Client: The target is an archaeal DNA polymerase beta domain protein region: MPRKTLVDLEIERAGEWRKYFEKTFFYLEKIKSIIKKHDPNARVLLFGSYVRGELRPDSDIDVLIITILGRDSSQRMKLRVEIAREIGDVTPFEIHIVSPEEYEEWYKKFIDEYFEV

The starting minibinder is: MKASEMSDRDLYTLSAKLKRLVRRNPAALREIQAAFGESENKGIQLLLEFLQFGASAEALSKFMQVFIDDNPGDEEAEAFMQLLQEVVRRDEQ

Predicted structure:
């Protein structure tokens, strides 16, 4: 059997990510469920090129999680681990976990369009 | 280049290169963290999170612009932006 080339592996990786683009909101709901279990008042926002309809085949999907748990770095890490266990370690989702204060002071200044999950 | 002189394209280019570099070379991130990981500047701490856990190049570049605008004339902020540029520059040589 011929060995796979680097190009072949890249094509397979792109195929593995197809499910996330085909079922984006299925995965976003899984993320929201995880976060809300720990903080019922948390918000999950989708922003960036996905919301603006500017996706390219190699685009990332920016997700902003606003939660009081974002005030503590160990809690942020725990949430990241739990999310990865549920949806995978290597995904097109770029997940930002922030406190309400960090959202108001920093993120709100550059996020124009968003969709609340 | 001075942070205040960087265009949107300069910031996007830097962000895209940093994202790729940090993913393939963990030592690059460790160098940045060693230099600035104890900073009390909130913007620096948030930028370090972007580098560690990922962000789109678009989000990172827009955040860099907010960071630069919020820290006019700040010597630590300038040093941080210079280190990011230098780490990318060294990798390209």
């Amino acid at each position: 059997m011929p060995r796979k080339t680097l190009v072949d592996l890249e094509i397979e990786r792109a195929g593995e990510w197809r499910k996330y683009f085909e079922k984006t909101f299925f995965y976003l709901e899984k993320i929201k469920s995880i976060i809300k279990k720990h903080d019922p008042n948390a918000r999950v926002l989708l922003f960036g090129s996905y919301v603006r309809g500017e996706l390219r085949p190699d685009s990332d999907i920016d997700v902003l999680i606003i939660t009081i748990l974002g005030r503590d770095s160990s809690q942020r890490m725990k949430l990241r681990v739990e999310i990865a266990r549920e949806i995978g370690d290597v995904t097109p989702f770029e997940i930002h976990i922030v406190s309400p204060e960090e959202y108001e002071e920093w993120y709100k200044k550059f996020i124009d369009e968003y969709f609340e999950v | 280049m001075k942070a205040s002189e960087m265009s949107d394209r300069d910031l996007y280019t830097l962000s895209a290169k940093l994202k790729r570099l940090v993913r393939r070379n963990p030592a690059a991130l460790r160098e940045i963290q060693a230099a600035f990981g104890e900073s009390e500047n909130k913007g620096i701490q948030l930028l370090l999170e972007f580098l560690q856990f990922g962000a789109s190049a678009e989000a990172l570049s827009k955040f860099m612009q907010v960071f630069i605008d919020d820290n006019p004339g700040d010597e630590e902020a300038e040093a941080f932006m210079q280190l990011l540029q230098e780490v990318v520059r060294r990798d390209e040589q």

All structures and outcomes here are computed predictions, not measurements.

Do glycine in place of the binder's Glu58 and tyrosine in place of Ala59 strengthen or weaken the complex?

Consultant: They weaken it greatly in the prediction. Glu58 pairs with target Arg52, and Ala59 sits against target Phe47. Lost charge or added bulk could be responsible, but the mutant cannot be placed reliably.

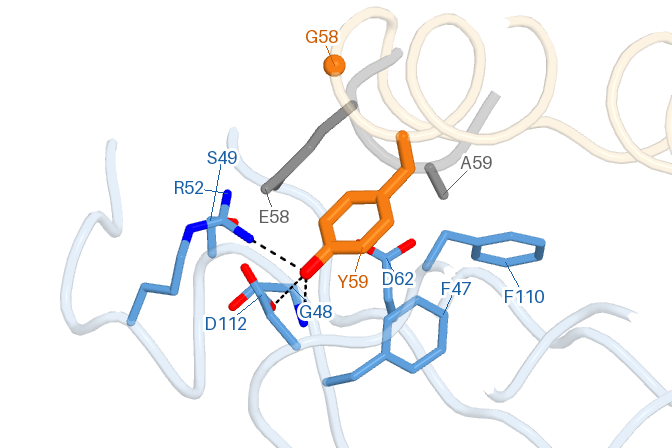
Tyrosine in place of Ala59 and glycine in place of Glu58 near target Phe47 and Arg52, with old side chains gray, new ones orange and target residues blue. Each close-up shows one of several predicted models, with close polar atoms joined by dashes; the text goes by what most predictions agree on, which may be fewer bonds.

Client: Is the binder worse with aspartate in place of Glu49 and methionine in place of Lys62?

Consultant: Yes, predicted binding is far worse. Met62 still meets target Phe110, but the shorter Asp49 loses the salt bridge to target Arg76. Either change could contribute.

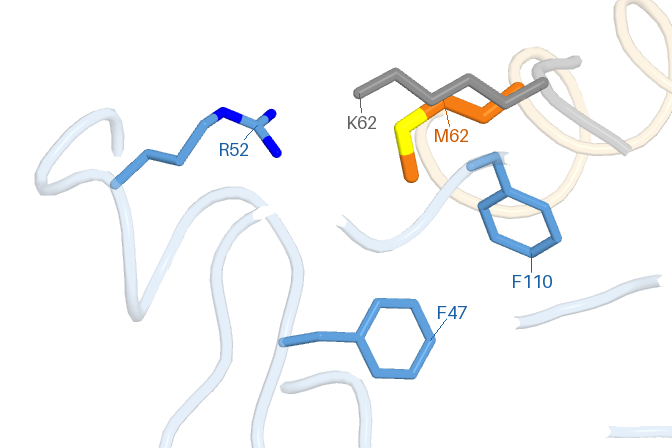
Methionine in place of Lys62, near target Arg52 and Phe110.

Client: Does a mutant with histidine in place of Lys19, tryptophan in place of Phe50, tyrosine in place of Phe53 and isoleucine in place of Ala59 enhance binding?

Consultant: No, it sharply reduces modelled binding, leaving no dependable structure. Mostly neutral histidine probably cannot replace Lys19's salt bridges to target Asp60 and Glu94, and the larger side chains may crowd the interface.

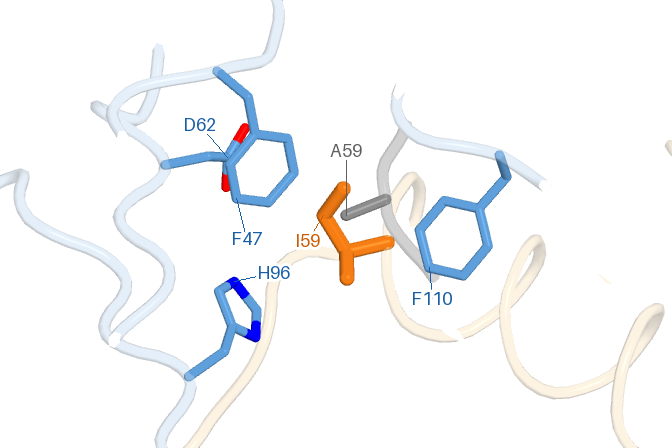
Isoleucine in place of Ala59, near target Phe47 and His96.

Client: Does arginine in place of both Ala34 and Ala35 strengthen or weaken the complex?

Consultant: Neither, by prediction. These positions make no lasting target contact before or after, and the alanines stay.

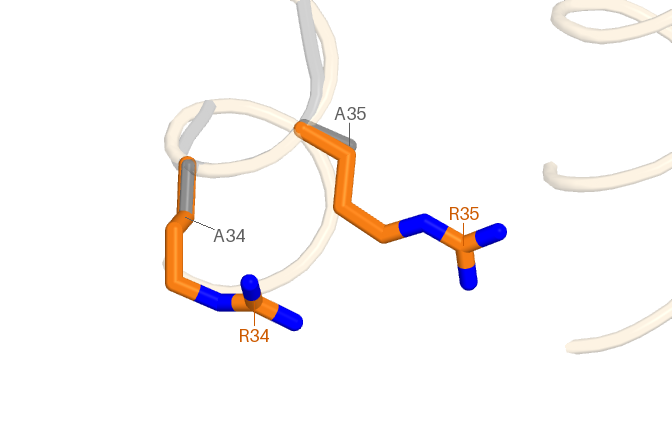
Arginine in place of Ala34 and Ala35, with no target residue nearby.

Client: Is binding worse with tryptophan in place of both Phe50 and Phe53, tyrosine in place of Phe67 and glutamate in place of Asp70?

Consultant: Yes, it is computed to be much worse. Trp50 trades target His96 for Phe110 and hydrogen-bonds to target Tyr107, while binder residues 42 and 70 leave target Trp106. Bigger rings may disturb the fit.

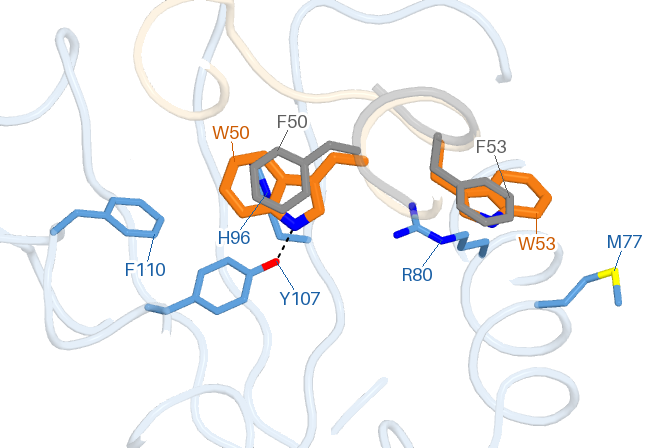
Tryptophan in place of Phe50 and Phe53, near target Met77, Arg80 and Tyr107.

Client: Do lysine in place of Leu46 and glutamate in place of Phe53 enhance binding?

Consultant: No, expected binding falls steeply. Lys46 pairs with target Glu102, and Glu53 with target Arg76 and Arg80, but packing against target Trp106 and Met77 suffers. Salt bridges seem a poor substitute here.

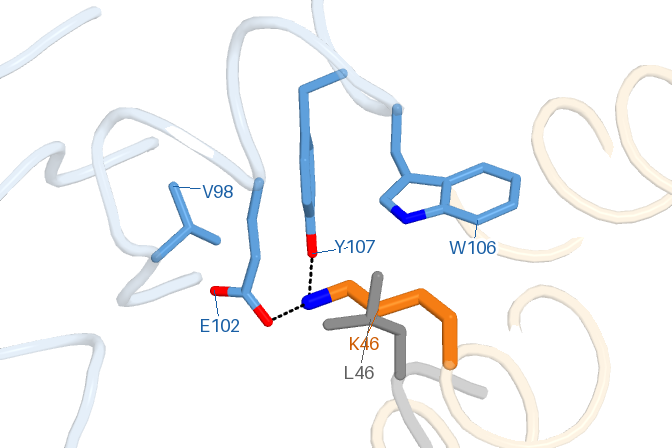
Lysine in place of Leu46, near target Glu102, Trp106 and Tyr107.

Client: Do asparagine in place of Lys19, arginine in place of Gly54, lysine in place of Ser56 and isoleucine in place of Asp70 strengthen or weaken the complex?

Consultant: They weaken the predicted complex severely, and its arrangement is uncertain. Removing the charges that pair with target Asp60, Glu94 and Lys109 is one possible cause.

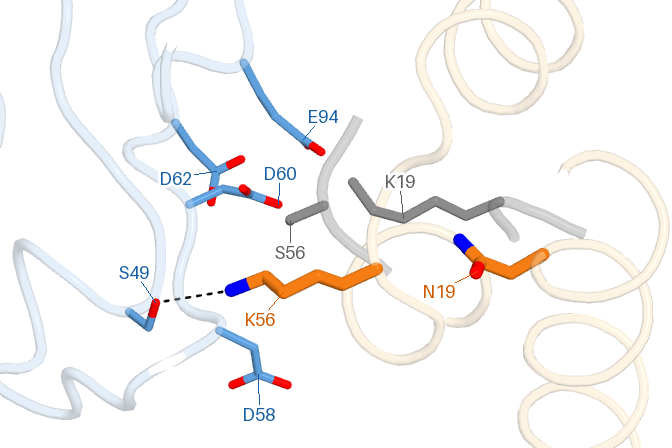
Lysine in place of Ser56 and asparagine in place of Lys19, near target Asp60, Asp62 and Glu94.

Client: Is the binder worse with tryptophan in place of Phe50 and aspartate in place of Phe63?

Consultant: Yes, far worse in the prediction, with no trustworthy placement. Phe63 lies against target Trp106 and Phe110, where burying a charge is probably costly.

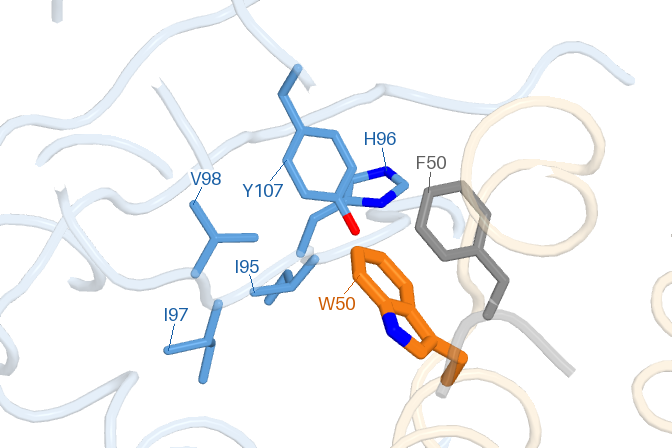
Tryptophan in place of Phe50, near target His96 and Tyr107.

Client: Do glutamine in place of Gly43 and methionine in place of Phe50 enhance binding?

Consultant: Yes, they enhance predicted binding. Gln43 rests against target Trp106, which glycine only grazes. Met50 touches target His96 and Tyr107 more lightly than phenylalanine, while binder Glu49 gains a salt bridge to target Arg80. Both changes enter the parent sequence, the best design so far.

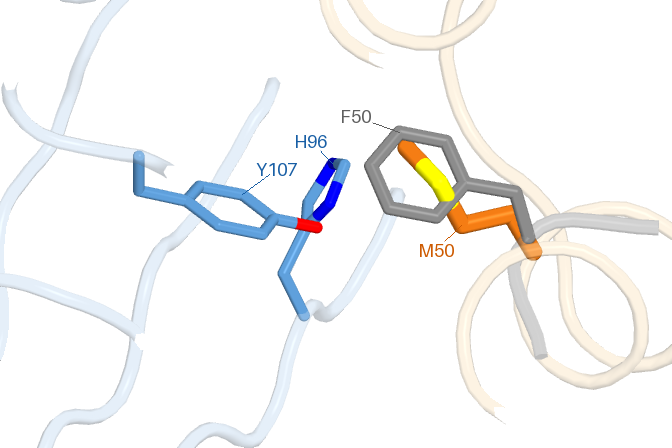
Methionine in place of Phe50, near target His96 and Tyr107.

Client: Do arginine in place of Lys42 and leucine in place of Val66 strengthen or weaken the complex?

Consultant: Neither, as modelled, so the parent sequence stands. Arg42 pairs with target Glu102 but approaches the positive target Arg76, and binder residues 66 and 70 lose target Lys109. These effects may cancel.

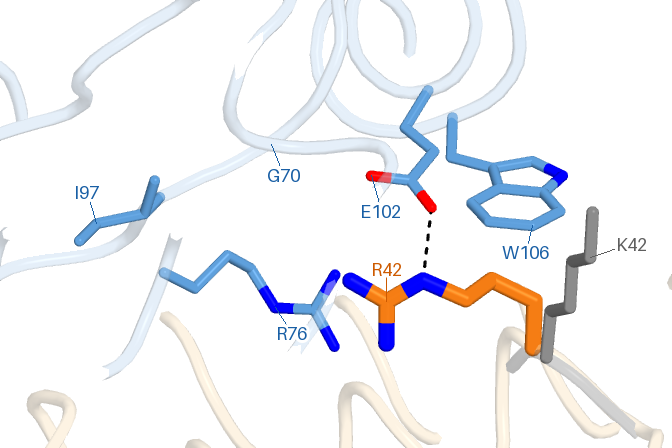
Arginine in place of Lys42, near target Arg76, Glu102 and Trp106.

Client: Is binding worse with those same two changes plus arginine in place of Lys19 and phenylalanine in place of Ala59?

Consultant: No, it is predicted to be better, and all four are kept. Arg19 preserves lysine's salt bridges. Phe59 reaches beyond target Phe47 to His96, Tyr107 and Phe110. Filling that aromatic patch plausibly helps, though this mutant doesn't isolate it.

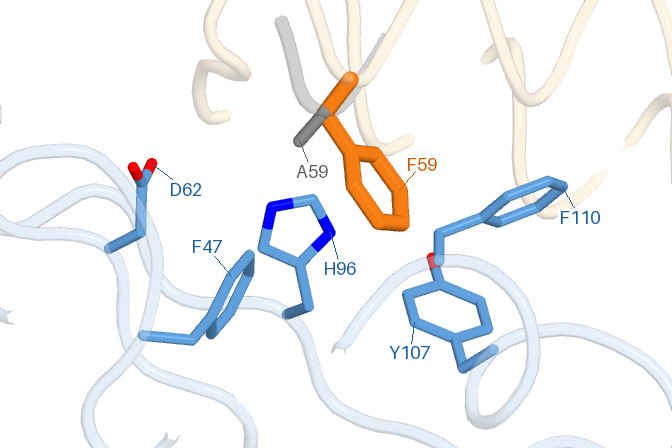
Phenylalanine in place of Ala59, near target Phe47, His96, Tyr107 and Phe110.

Client: Do lysine in place of Glu49, glycine in place of Ala55, leucine in place of Glu58 and glutamate in place of Leu66 enhance binding?

Consultant: No, computed binding drops greatly, without a reliable structure. Judging from the parent, Lys49 would face repulsion from target Arg76 and Arg80, and Glu66 would put charge against target Trp106 and Phe110.

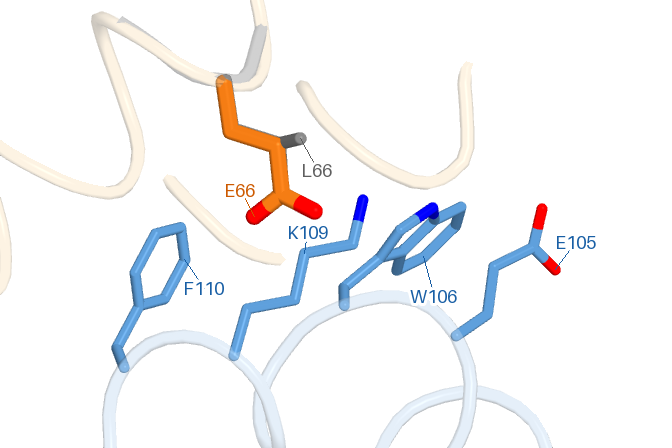
Glutamate in place of Leu66, overlaid on the parent's pose near target Trp106 and Phe110.

Client: Do lysine in place of both Gly54 and Ala55, glycine in place of Glu58 and isoleucine in place of Lys62 strengthen or weaken the complex?

Consultant: They are expected to weaken it greatly. No clear arrangement emerges, but long lysines may crowd the loop beside target Glu94, and glycine cannot keep the salt bridge to target Arg52.

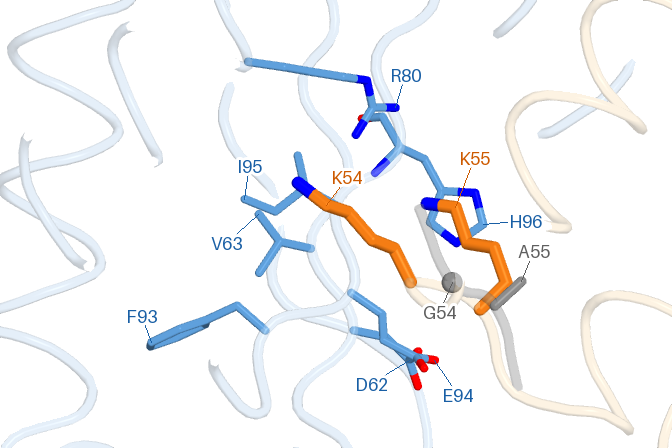
Lysine in place of Gly54 and Ala55, overlaid on the parent's pose near target Glu94 and His96.

Client: Is the binder worse with methionine in place of Gln43, valine in place of Met50, glutamate in place of Phe53 and alanine in place of Phe63?

Consultant: Yes, modelled binding is far worse. Packing against target Met77, Trp106 and Tyr107 thins out, and Glu53's salt bridge to target Arg76 apparently cannot compensate.

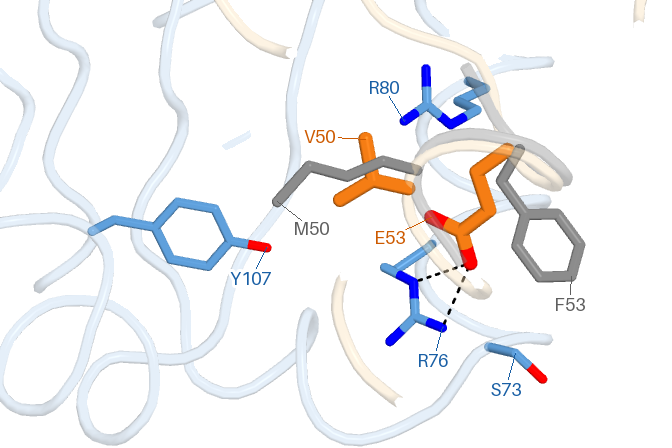
Glutamate in place of Phe53 and valine in place of Met50 near target Arg76 and Tyr107, with the parent overlaid on the new pose.

Client: Do proline in place of Arg42, alanine in place of Phe59, arginine in place of Gln65 and valine in place of Leu66 enhance binding?

Consultant: No, they reduce predicted binding. Ala59 retains only target Phe47, and Pro42 loses the bonds to target Glu102 and the Gly70 backbone. Val66 trades target Phe110 for Lys109, while Arg65 makes no lasting contact.

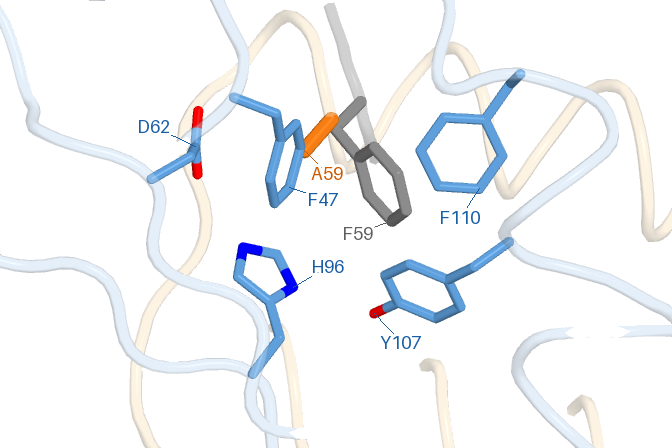
Alanine in place of Phe59, near target Phe47, His96, Tyr107 and Phe110.

Client: Do lysine in place of Arg9 and proline in place of Glu75 strengthen or weaken the complex?

Consultant: Neither, in the prediction. Both positions lack steady contact with the target, and the parent sequence stays.

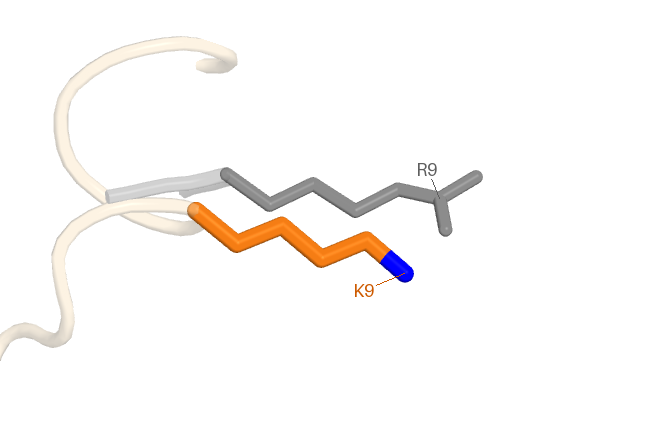
Lysine in place of Arg9, with no target residue nearby.

Client: Is binding worse with aspartate in place of Glu49 and lysine in place of Ser56?

Consultant: No, it is computed to be better, and both are kept. Asp49 holds target Arg76 and Arg80. Lys56 adds salt bridges to target Asp62 and Glu94, although binder Arg19 and Arg23 lose some in that acidic patch. Each change appears in an earlier, much poorer mutant, so context seems to matter.

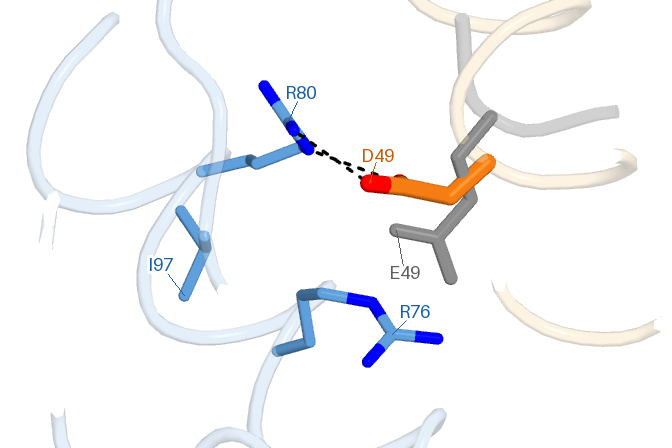
Aspartate in place of Glu49, near target Arg76 and Arg80.

Client: Do methionine in place of Leu46 and alanine in place of Asp70 enhance binding?

Consultant: No, they greatly reduce expected binding. Ala70 settles against target Trp106, but Met46 and binder Arg42 both leave that ring, and binder Gln45 loses its hydrogen bond to target Ser73. Leucine's branched shape may fit better.

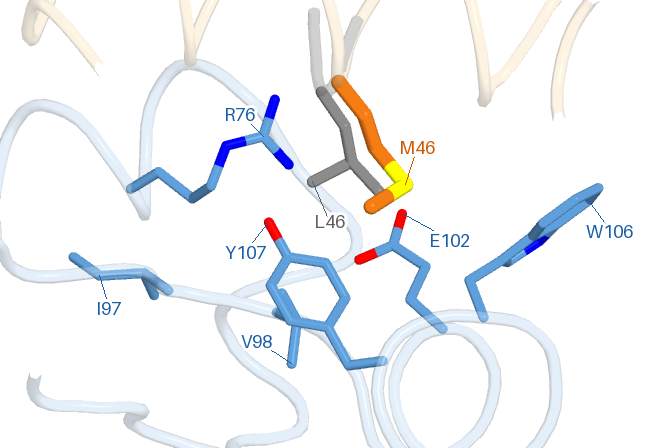
Methionine in place of Leu46, near target Glu102, Trp106 and Tyr107.

Client: Which design is best overall?

Consultant: The one carrying Arg19, Arg42, Gln43, Asp49, Met50, Lys56, Phe59 and Leu66, predicted to bind far better than the start: MKASEMSDRDLYTLSAKLRRLVRRNPAALREIQAAFGESENRQIQLLLDMLQFGAKAEFLSKFMQLFIDDNPGDEEAEAFMQLLQEVVRRDEQ

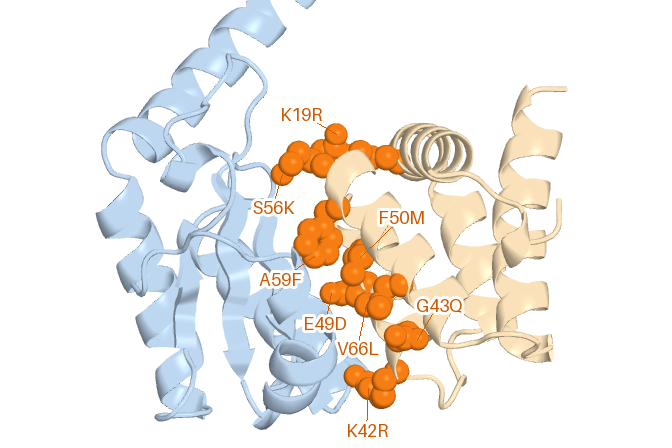
The final complex, with the target pale blue, the binder pale orange and changed side chains as orange spheres.

Client: What does this target want from a binder?

Consultant: The predictions favor close packing over target His96, Trp106, Tyr107 and Phe110. The binder supplies it with phenylalanines at 53, 59 and 63, leucines at 46 and 66, methionine at 50 and glutamine at 43. Around that core they favor complementary charges: arginine at 42 for target Glu102, an acid at 49 for target Arg76 and Arg80, and lysine at 56 for target Asp62 and Glu94.

They disfavor mutants with charges at binder positions 46, 53, 63 or 66, tryptophan at 50, long basic residues at 54, or no glutamate at 58. Because the changes come in groups, each individual preference is an inference.